# Variants of a minibinder against a methyltransferase type 11 domain-containing protein

The target is a methyltransferase type 11 domain-containing protein from Hyphomicrobiales.

Target sequence: MERIDPVAFKAINTSAVTESLDHLTRSSRNEFTSEGRGADYLDSIQLSLLARSEGVMDLLGKMHPNGRNGLCPSLIICDLLAGDGYVNKVARRILGAARCPAFINSDISQFMVDRCIRDGLFAIWQSATNPFWIRDGSVDGVLMAYGTHHIPRAQRPAAVQAAARVLRPGGIFVLHDFEVGSPTARWFADVVSTHSVTPHDYPHFTAGEVLDLFAAAQFDEVTVQRITDPFVFQGRDEESVLQLLADYVVKMYGLVKLRAHTQRVLALLDEYFGIEITRTSHGEFEARIARNALVGSGRRCIG

Starting binder sequence: SREEYEGRGEALLFIVLRLKISLKYDGAYLEKQPDPKIQKRYEETLVEFNKKKAEFERVVAKYQKALREQ

Modelled complex:
């Protein structure tokens, strides 16, 4: 597996990397257990890499003034909540090697970082509140997305200030998560909490909280928007595409008590989100649910 | 050149990280169950890891020197 883009290395704090290589060697031999990262989450990504691609590309489009068309390999984007590098993988698939930015994938889970590296992605084990491998003022964009609510509320200002620290002047920070009172928040509170082995009990975001976080870190040109951020599946017939949707959701959210209960999963999805089924221009079927996410974006002050 | 050391540093770091992962999983297996073939692989990987880590550190030193002289 080959890493393509040397531009990302200039953003790396090489002294911190050298020290942490020694620490990682010592600590990693003591871990037997899967650290709450479900094989089910990784299985959902393997089911459909592109199921969340519309939302991903919406977020990346905010990273450049020209939108998606401005994305190129000379941009360095740090994904502070990268997981297995999903955003990087989607960008690579949709934009191709000629257009995909240089990603620094970062996650607090060593399991996820190891998975990134096995998949050929550049990845760093560190907290979003202290991205110590990344030099001050060194990246063009920072993304905090999809797992942002897992950051305890008291630590969210530190994470946003860390994003400001690593961004170059004029660089763009994008923050994404789900809104208090939204269908997705109700889904987590009702369905995920009941049917998953790991209850979901993290406070979601308000638009006001997002604005306050950006203001406290002195970002300019701050906007807060809502995007549909849908799950999207395509298949030859309605039954197969709905089966994909149900399987994906069960794996994505770890709904172990609903495994093999496809019709119940679909009924719950329809109740909380509504399932849209349409026929594509090529005669296939598309199933879609809108998750509706809150997105903040801002520019680090130029000086 | 600075760009040359950037490319080499990134490539070596990726190799070092891959070798570290191999050591992690083989080491965990060996703590549970002896296996002469996996033990030999672990020892060979450790030699390669130390070699590549030293090479990475030399490239880092040259890179840092190039940054200071710019």
């Amino acid at each position: 597996m080959e890493r393509i883009d040397p531009v990302a290395f200039k953003a790396i704090n090489t002294s911190a990397v050298t020290e942490s290589l020694d620490h990682l060697t010592r600590s990693s031999r003591n871990e037997f257990t899967s650290e709450g990262r479900g094989a089910d989450y990784l299985d959902s990504i393997q089911l459909s890499l592109l199921a969340r691609s519309e939302g991903v590309m919406d977020l990346l489009g905010k990273m450049h003034p020209n939108g998606r068309n401005g994305l190129c390999p000379s941009l360095i984007i740090c994904d502070l909540l990268a997981g297995d590098g999903y955003v990087n993988k989607v960008a690579r698939r949709i934009l191709g090697a000629a257009r995909c930015p240089a990603f620094i994938n970062s996650d607090i889970s060593q399991f996820m970082v190891d998975r990134c590296i096995r998949d050929g992605l550049f990845a760093i084990w560190q907290s979003a509140t202290n991205p110590f491998w990344i030099r001050d003022g060194s990246v063009d964009g920072v993304l905090m997305a999809y797992g942002t609510h897992h950051i305890p509320r008291a630590q969210r200002p530190a994470a946003v200030q860390a994003a400001a620290r690593v961004l170059r002047p004029g660089g763009i920070f994008v923050l994404h998560d789900f809104e208090v009172g939204s269908p997705t928040a109700r889904w987590f509170a009702d369905v995920v909490s009941t049917h998953s082995v790991t209850p979901h009990d993290y406070p979601h975001f308000t638009a006001g909280e997002v604005l306050d976080l950006f203001a406290a870190a002195q970002f300019d040109e701050v906007t807060v928007q809502r995007i549909t951020d849908p799950f999207v599946f395509q298949g030859r017939d309605e039954e197969s595409v709905l089966q994909l949707l149900a399987d994906y959701v069960v794996k994505m959210y770890g709904l172990v008590k609903l495994r093999a209960h496809t019709q119940r999963v679909l009924a719950l999805l329809d109740e909380y989100f509504g399932i849209e089924i349409t026929r594509t221009s090529h005669g296939e079927f598309e199933a879609r649910i809108a998750r509706n996410a809150l997105v903040g974006s801002g520019r680090r002050c130029i000086g | 050149s600075r760009e040359e050391y950037e490319g080499r540093g990134e490539a070596l770091l990726f190799i070092v990280l891959r070798l570290k992962i191999s050591l992690k999983y083989d080491g965990a297996y060996l703590e549970k169950q002896p296996d002469p073939k996996i033990q030999k692989r672990y020892e060979e990987t450790l030699v390669e890891f130390n070699k590549k880590k030293a090479e990475f550190e030399r490239v880092v030193a040259k890179y840092q020197k190039a940054l200071r002289e710019q």

Every structure and outcome described here is a computed prediction, and none comes from a binding measurement.

## The first helix and the target's Phe9 and Arg118

The first design, E6K, is a poorer predicted binder than the starting sequence. Glu6, early in the binder's first helix, rests against the target's Phe9, whereas lysine finds no lasting partner and the binder sits differently. The charge reversal may be responsible, and Glu6 stays.

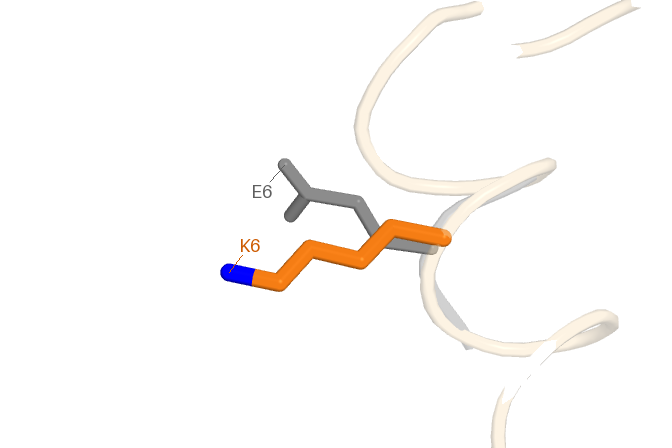
E6K with the old binder laid onto the new pose, the old side chain gray and the new one orange; target residues, blue in close-ups, are too distant to be drawn here. The close-ups each come from a single predicted structure, whose polar contacts are dashed; a bond that most other predictions lack is treated as absent in the text.

With I21T, predicted binding is much weaker. The binder's Ile21 lies against the target's Asp114, Ile117 and Arg118, and with threonine the binder cannot be placed reliably. This arrangement seems to depend on the larger, nonpolar side chain, which is retained.

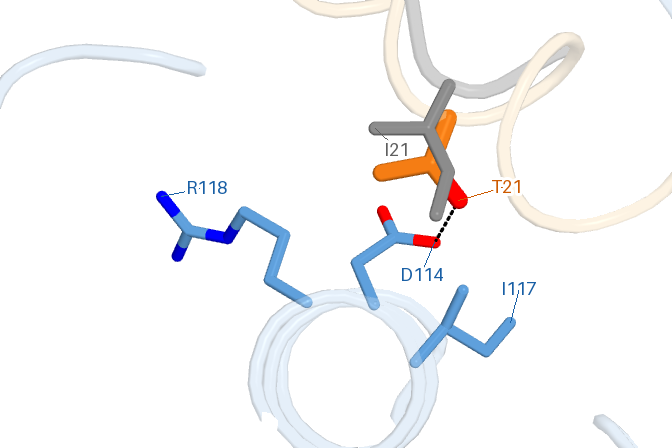
I21T beside the target's Asp114, Ile117 and Arg118.

E10A is predicted to be advantageous, and this design becomes the parent sequence, the basis for further mutation and comparison. The binder's Glu10 contacts the target's Pro6 and Phe9 and forms a salt bridge with its Arg3. Alanine gives up the bridge but keeps Phe9 and meets the target's Ile4, as the binder's Leu13 and Phe14 now do. A small side chain probably lets these nonpolar surfaces close together.

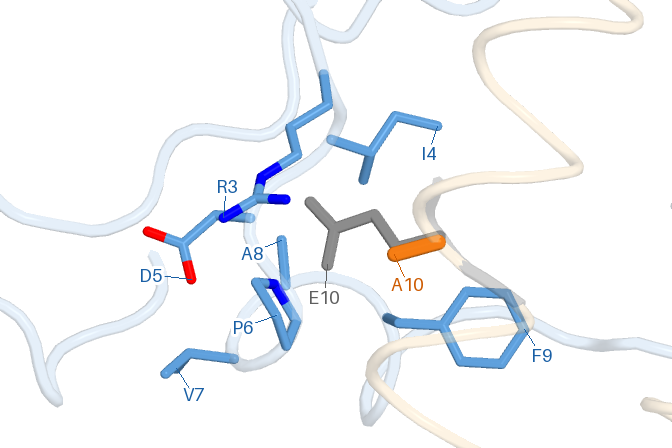
E10A with the target's segment from Arg3 to Phe9.

Y25F gives a poorer predicted binder and is set aside. The binder's Tyr25 touches the target's Phe32 and hydrogen bonds to its Arg118. Phenylalanine still reaches Arg118 but loses both that bond and the Phe32 contact, suggesting that the hydroxyl helps position the ring.

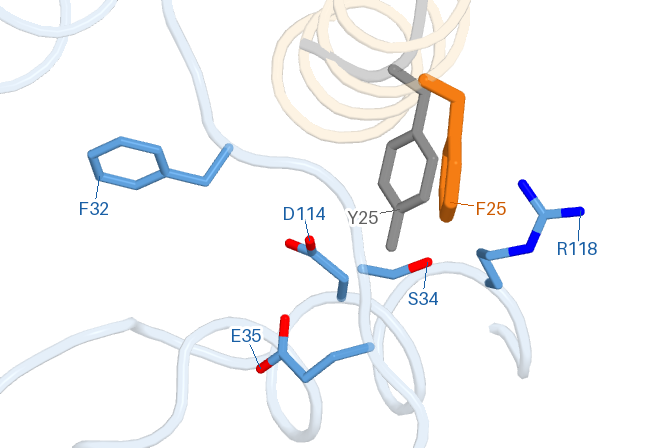
Y25F among target residues including Phe32, Asp114 and Arg118.

Predicted binding is also weaker with E6G, so the glutamate remains. In this parent sequence, Glu6 lies along the target's Phe9 and Lys10, while glycine only grazes Phe9. The lost contact surface is a likely cause, and glycine also tends to destabilize helices.

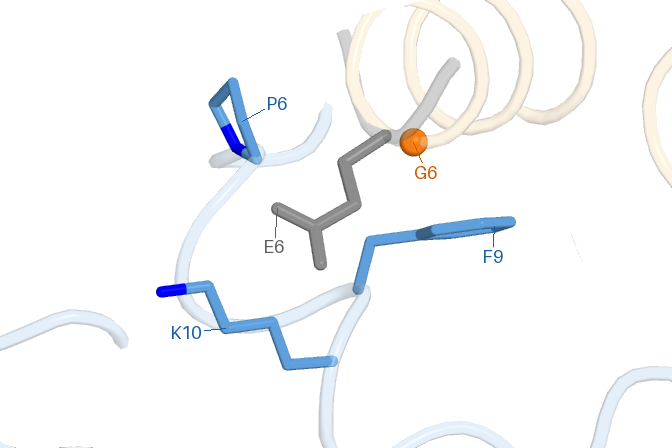
E6G near the target's Pro6, Phe9 and Lys10.

## The far end of the first helix

E31Q is predicted to be tolerated, with no clear gain, and is not carried forward. The binder's Glu31 makes only glancing contact with the target's Arg29, and glutamine has no persistent partner. This peripheral position appears to contribute little.

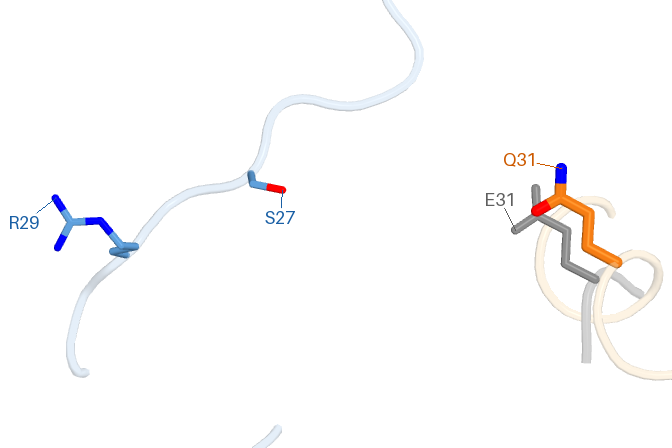
E31Q with the target's Ser27 and Arg29.

K24N yields a better predicted binder and enters the parent sequence. The binder's Lys24 leans on the target's Phe32 and pairs with its Asp114. Asparagine instead hydrogen bonds to the target's Thr25 and Gln110 and lies against its Trp125.

The whole binder shifts as well: its Phe14 gains the target's Ile117 and Phe122, while its Ala10 and Leu13 leave the target's Ile4. A short amide can both donate and accept hydrogen bonds, which may favor this new seating, although the benefit could be spread across the interface.

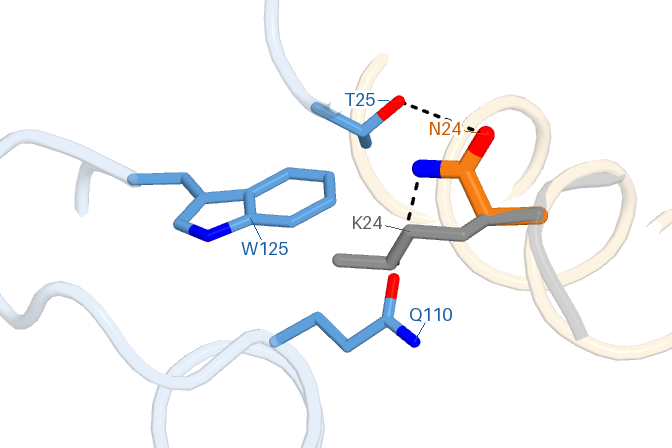
K24N with the target's Thr25, Gln110 and Trp125, the old binder laid onto the new pose.

## Along the binding face

Together, G9F, R18Y and Y25Q are predicted to be severely damaging and are dropped. In the parent sequence, Gly9 just brushes the target's Phe9, and Tyr25 meets the target's Gln110. The binder's Arg18 forms a salt bridge with the target's Asp114 and contacts its Ile117 and like-charged Arg118. The mutant has no dependable placement. Crowding at position 9 or loss of the bridge or the tyrosine ring could each contribute, but their effects cannot be separated.

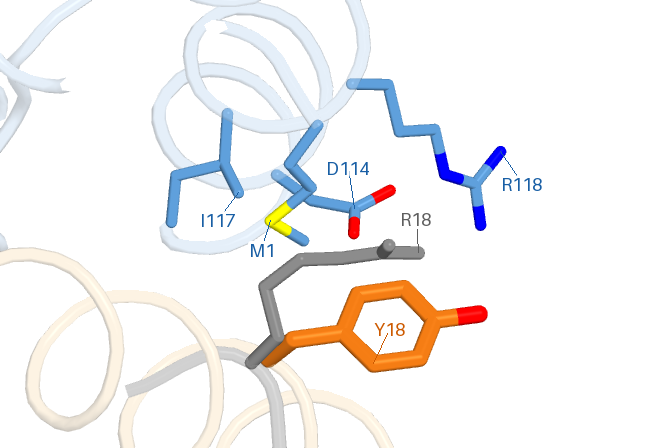
R18Y with the target's Met1, Asp114, Ile117 and Arg118.

Combining R2I, F14Q and E57Y makes predicted binding stronger, and all three join the parent sequence. The binder's Arg2 sits near the target's Lys10, a possible repulsion that isoleucine removes without making a stable contact itself. Gln14 keeps phenylalanine's contacts with the target's Ile117, Phe122 and Ala123, loses Ile4, and adds a hydrogen bond to the Ala123 backbone.

On the binder's second helix, Tyr57 rests on the target's Thr18, as glutamate does. The binder's Glu6 also gains a salt bridge to the target's Lys10. Better charge matching and the backbone bond are plausible explanations, but no single mutation can be credited.

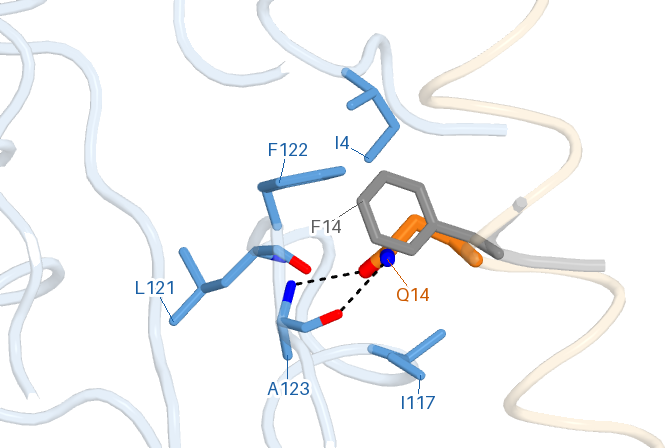
F14Q among the target's Ile4, Ile117, Leu121, Phe122 and Ala123.

The design carrying E6Y, Q14G and V60R is a far poorer predicted binder and is discarded. The binder's Tyr6 touches the target's Pro6, Phe9 and Lys10 but cannot keep the salt bridge. Gly14 loses the bond to the target's Ala123 and nearly all of glutamine's packing. Arg60 retains valine's contacts with the target's Thr14 and Thr18 and adds a hydrogen bond to the latter. The binder's Tyr25, Lys53 and Tyr63 also lose contacts, so the damage may be cumulative.

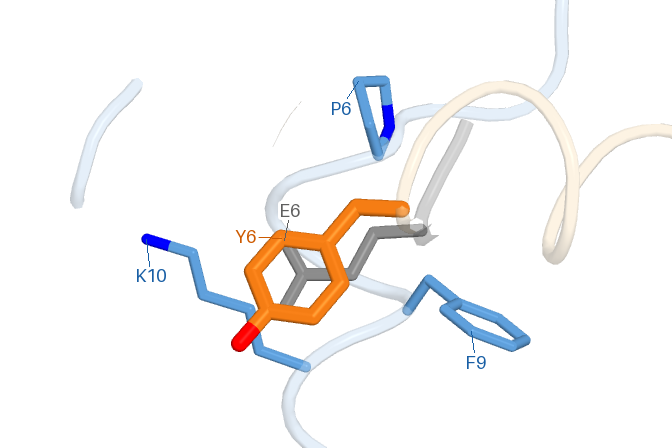
E6Y beside the target's Pro6, Phe9 and Lys10.

## The middle of the first helix

I21H leaves predicted binding about the same and is not adopted. The binder's Ile21 now faces the target's Gln110, Val113 and Asp114, and histidine keeps Gln110 and Asp114. The binder's Lys20 gains a hydrogen bond to the backbone of the target's Leu21, perhaps offsetting the one that the binder's Tyr25 loses with the backbone of the target's Phe111.

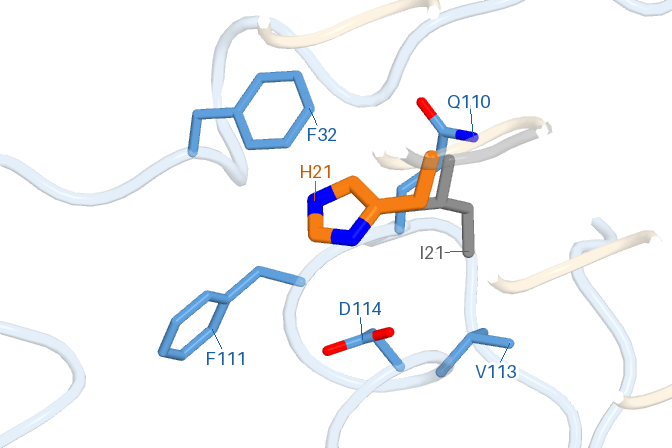
I21H with target residues including Gln110, Val113 and Asp114.

Made in the current parent sequence, I21T is predicted to be tolerated, though without a gain, so isoleucine stays. Threonine gives up the target's Val113 but remains against Asp114 and hydrogen bonds to Gln110. The same mutation is predicted to be very damaging in the starting sequence. The difference probably reflects the binder's shift, which offers the hydroxyl a partner: a substitution's effect depends on its surroundings.

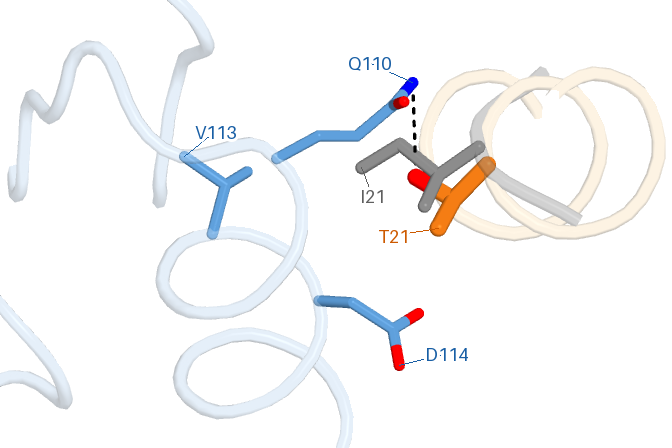
I21T beside the target's Gln110, Val113 and Asp114.

With Q14F, K20R and I21V together, predicted binding is weaker, and the parent sequence stands. Position 14 loses its bond to the target's Ala123 and moves toward the target's Glu2, Arg3, Ile4 and Gly120. Arg20 replaces lysine's faint contacts with packing against the target's Leu24 and a salt bridge to its Asp114. Val21 trades the target's Gln110 and Val113 for Ile117. The binder shifts, and its Asn24 and Tyr25 lose their hold on Gln110, a rearrangement the new bridge apparently cannot repay.

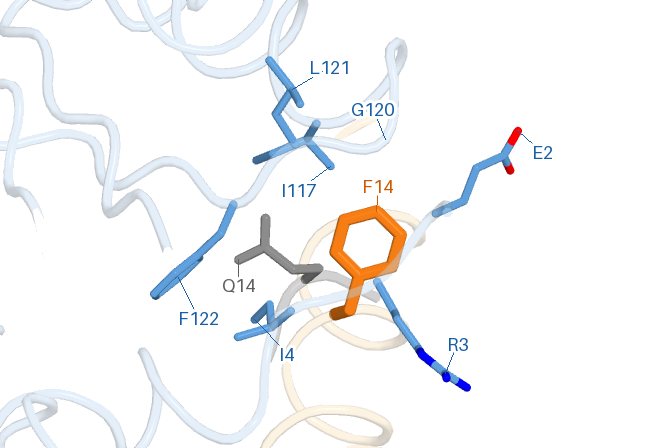
Q14F with target residues including Glu2, Arg3, Ile4 and Gly120.

## The second helix

Y57K is predicted to be neutral and is not kept. Like tyrosine, lysine lies against the target's Thr18, and it adds a salt bridge to the target's Asp22. Meanwhile, the binder's Lys53 loses packing against Asp22, and its Gln64 loses a hydrogen bond to the target's Ser15. The gains and losses may simply cancel.

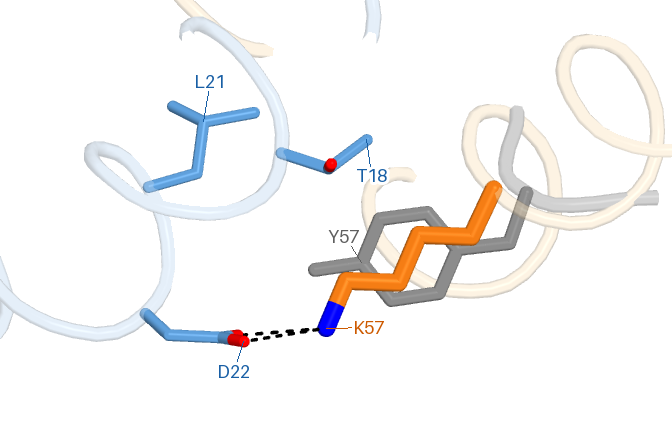
Y57K near the target's Thr18, Leu21 and Asp22.

## What the target favors

The best design overall carries R2I, E10A, F14Q, K24N and E57Y. It is a far better predicted binder than the starting sequence, and its interface is modelled with confidence.

Final binder sequence: SIEEYEGRGAALLQIVLRLKISLNYDGAYLEKQPDPKIQKRYEETLVEFNKKKAEFYRVVAKYQKALREQ

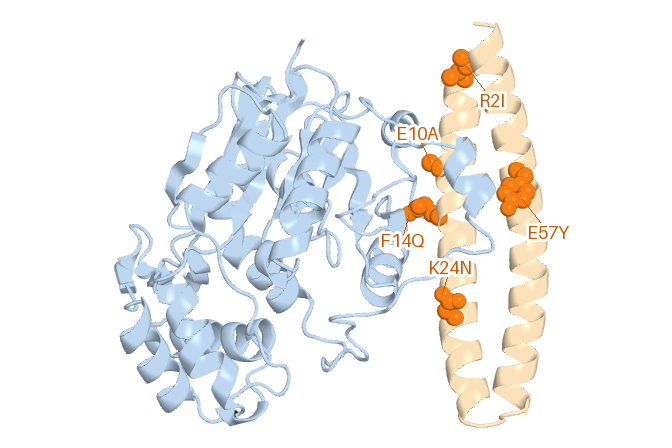
The whole final complex, with the target pale blue, the binder pale orange and side chains that differ from the start as orange spheres.

On the binder's first helix, the predictions favor glutamate at position 6 beside the target's Phe9 and Lys10, a small nonpolar residue at 10, and asparagine at 24 and tyrosine at 25 near the target's Gln110. Glutamine at 14 and an uncharged residue at 2 are supported only in combination with other mutations. In the final arrangement, position 21 accepts isoleucine, histidine or threonine, and position 57 on the second helix accepts tyrosine or lysine.

The binder's Leu13, Val16, Leu17, Phe56 and Tyr63 cover a nonpolar target surface that includes Phe9, Val17, Leu21, Ile117, Phe122 and Trp133, although no mutation tests them.

The predictions argue against lysine or glycine at binder position 6, removing the hydroxyl at 25, and changing several established contacts in ways that strip their polar partners. They also caution against valuing a salt bridge for its own sake, since predicted binding improves when positions 10 and 24 exchange theirs for the contacts of shorter side chains.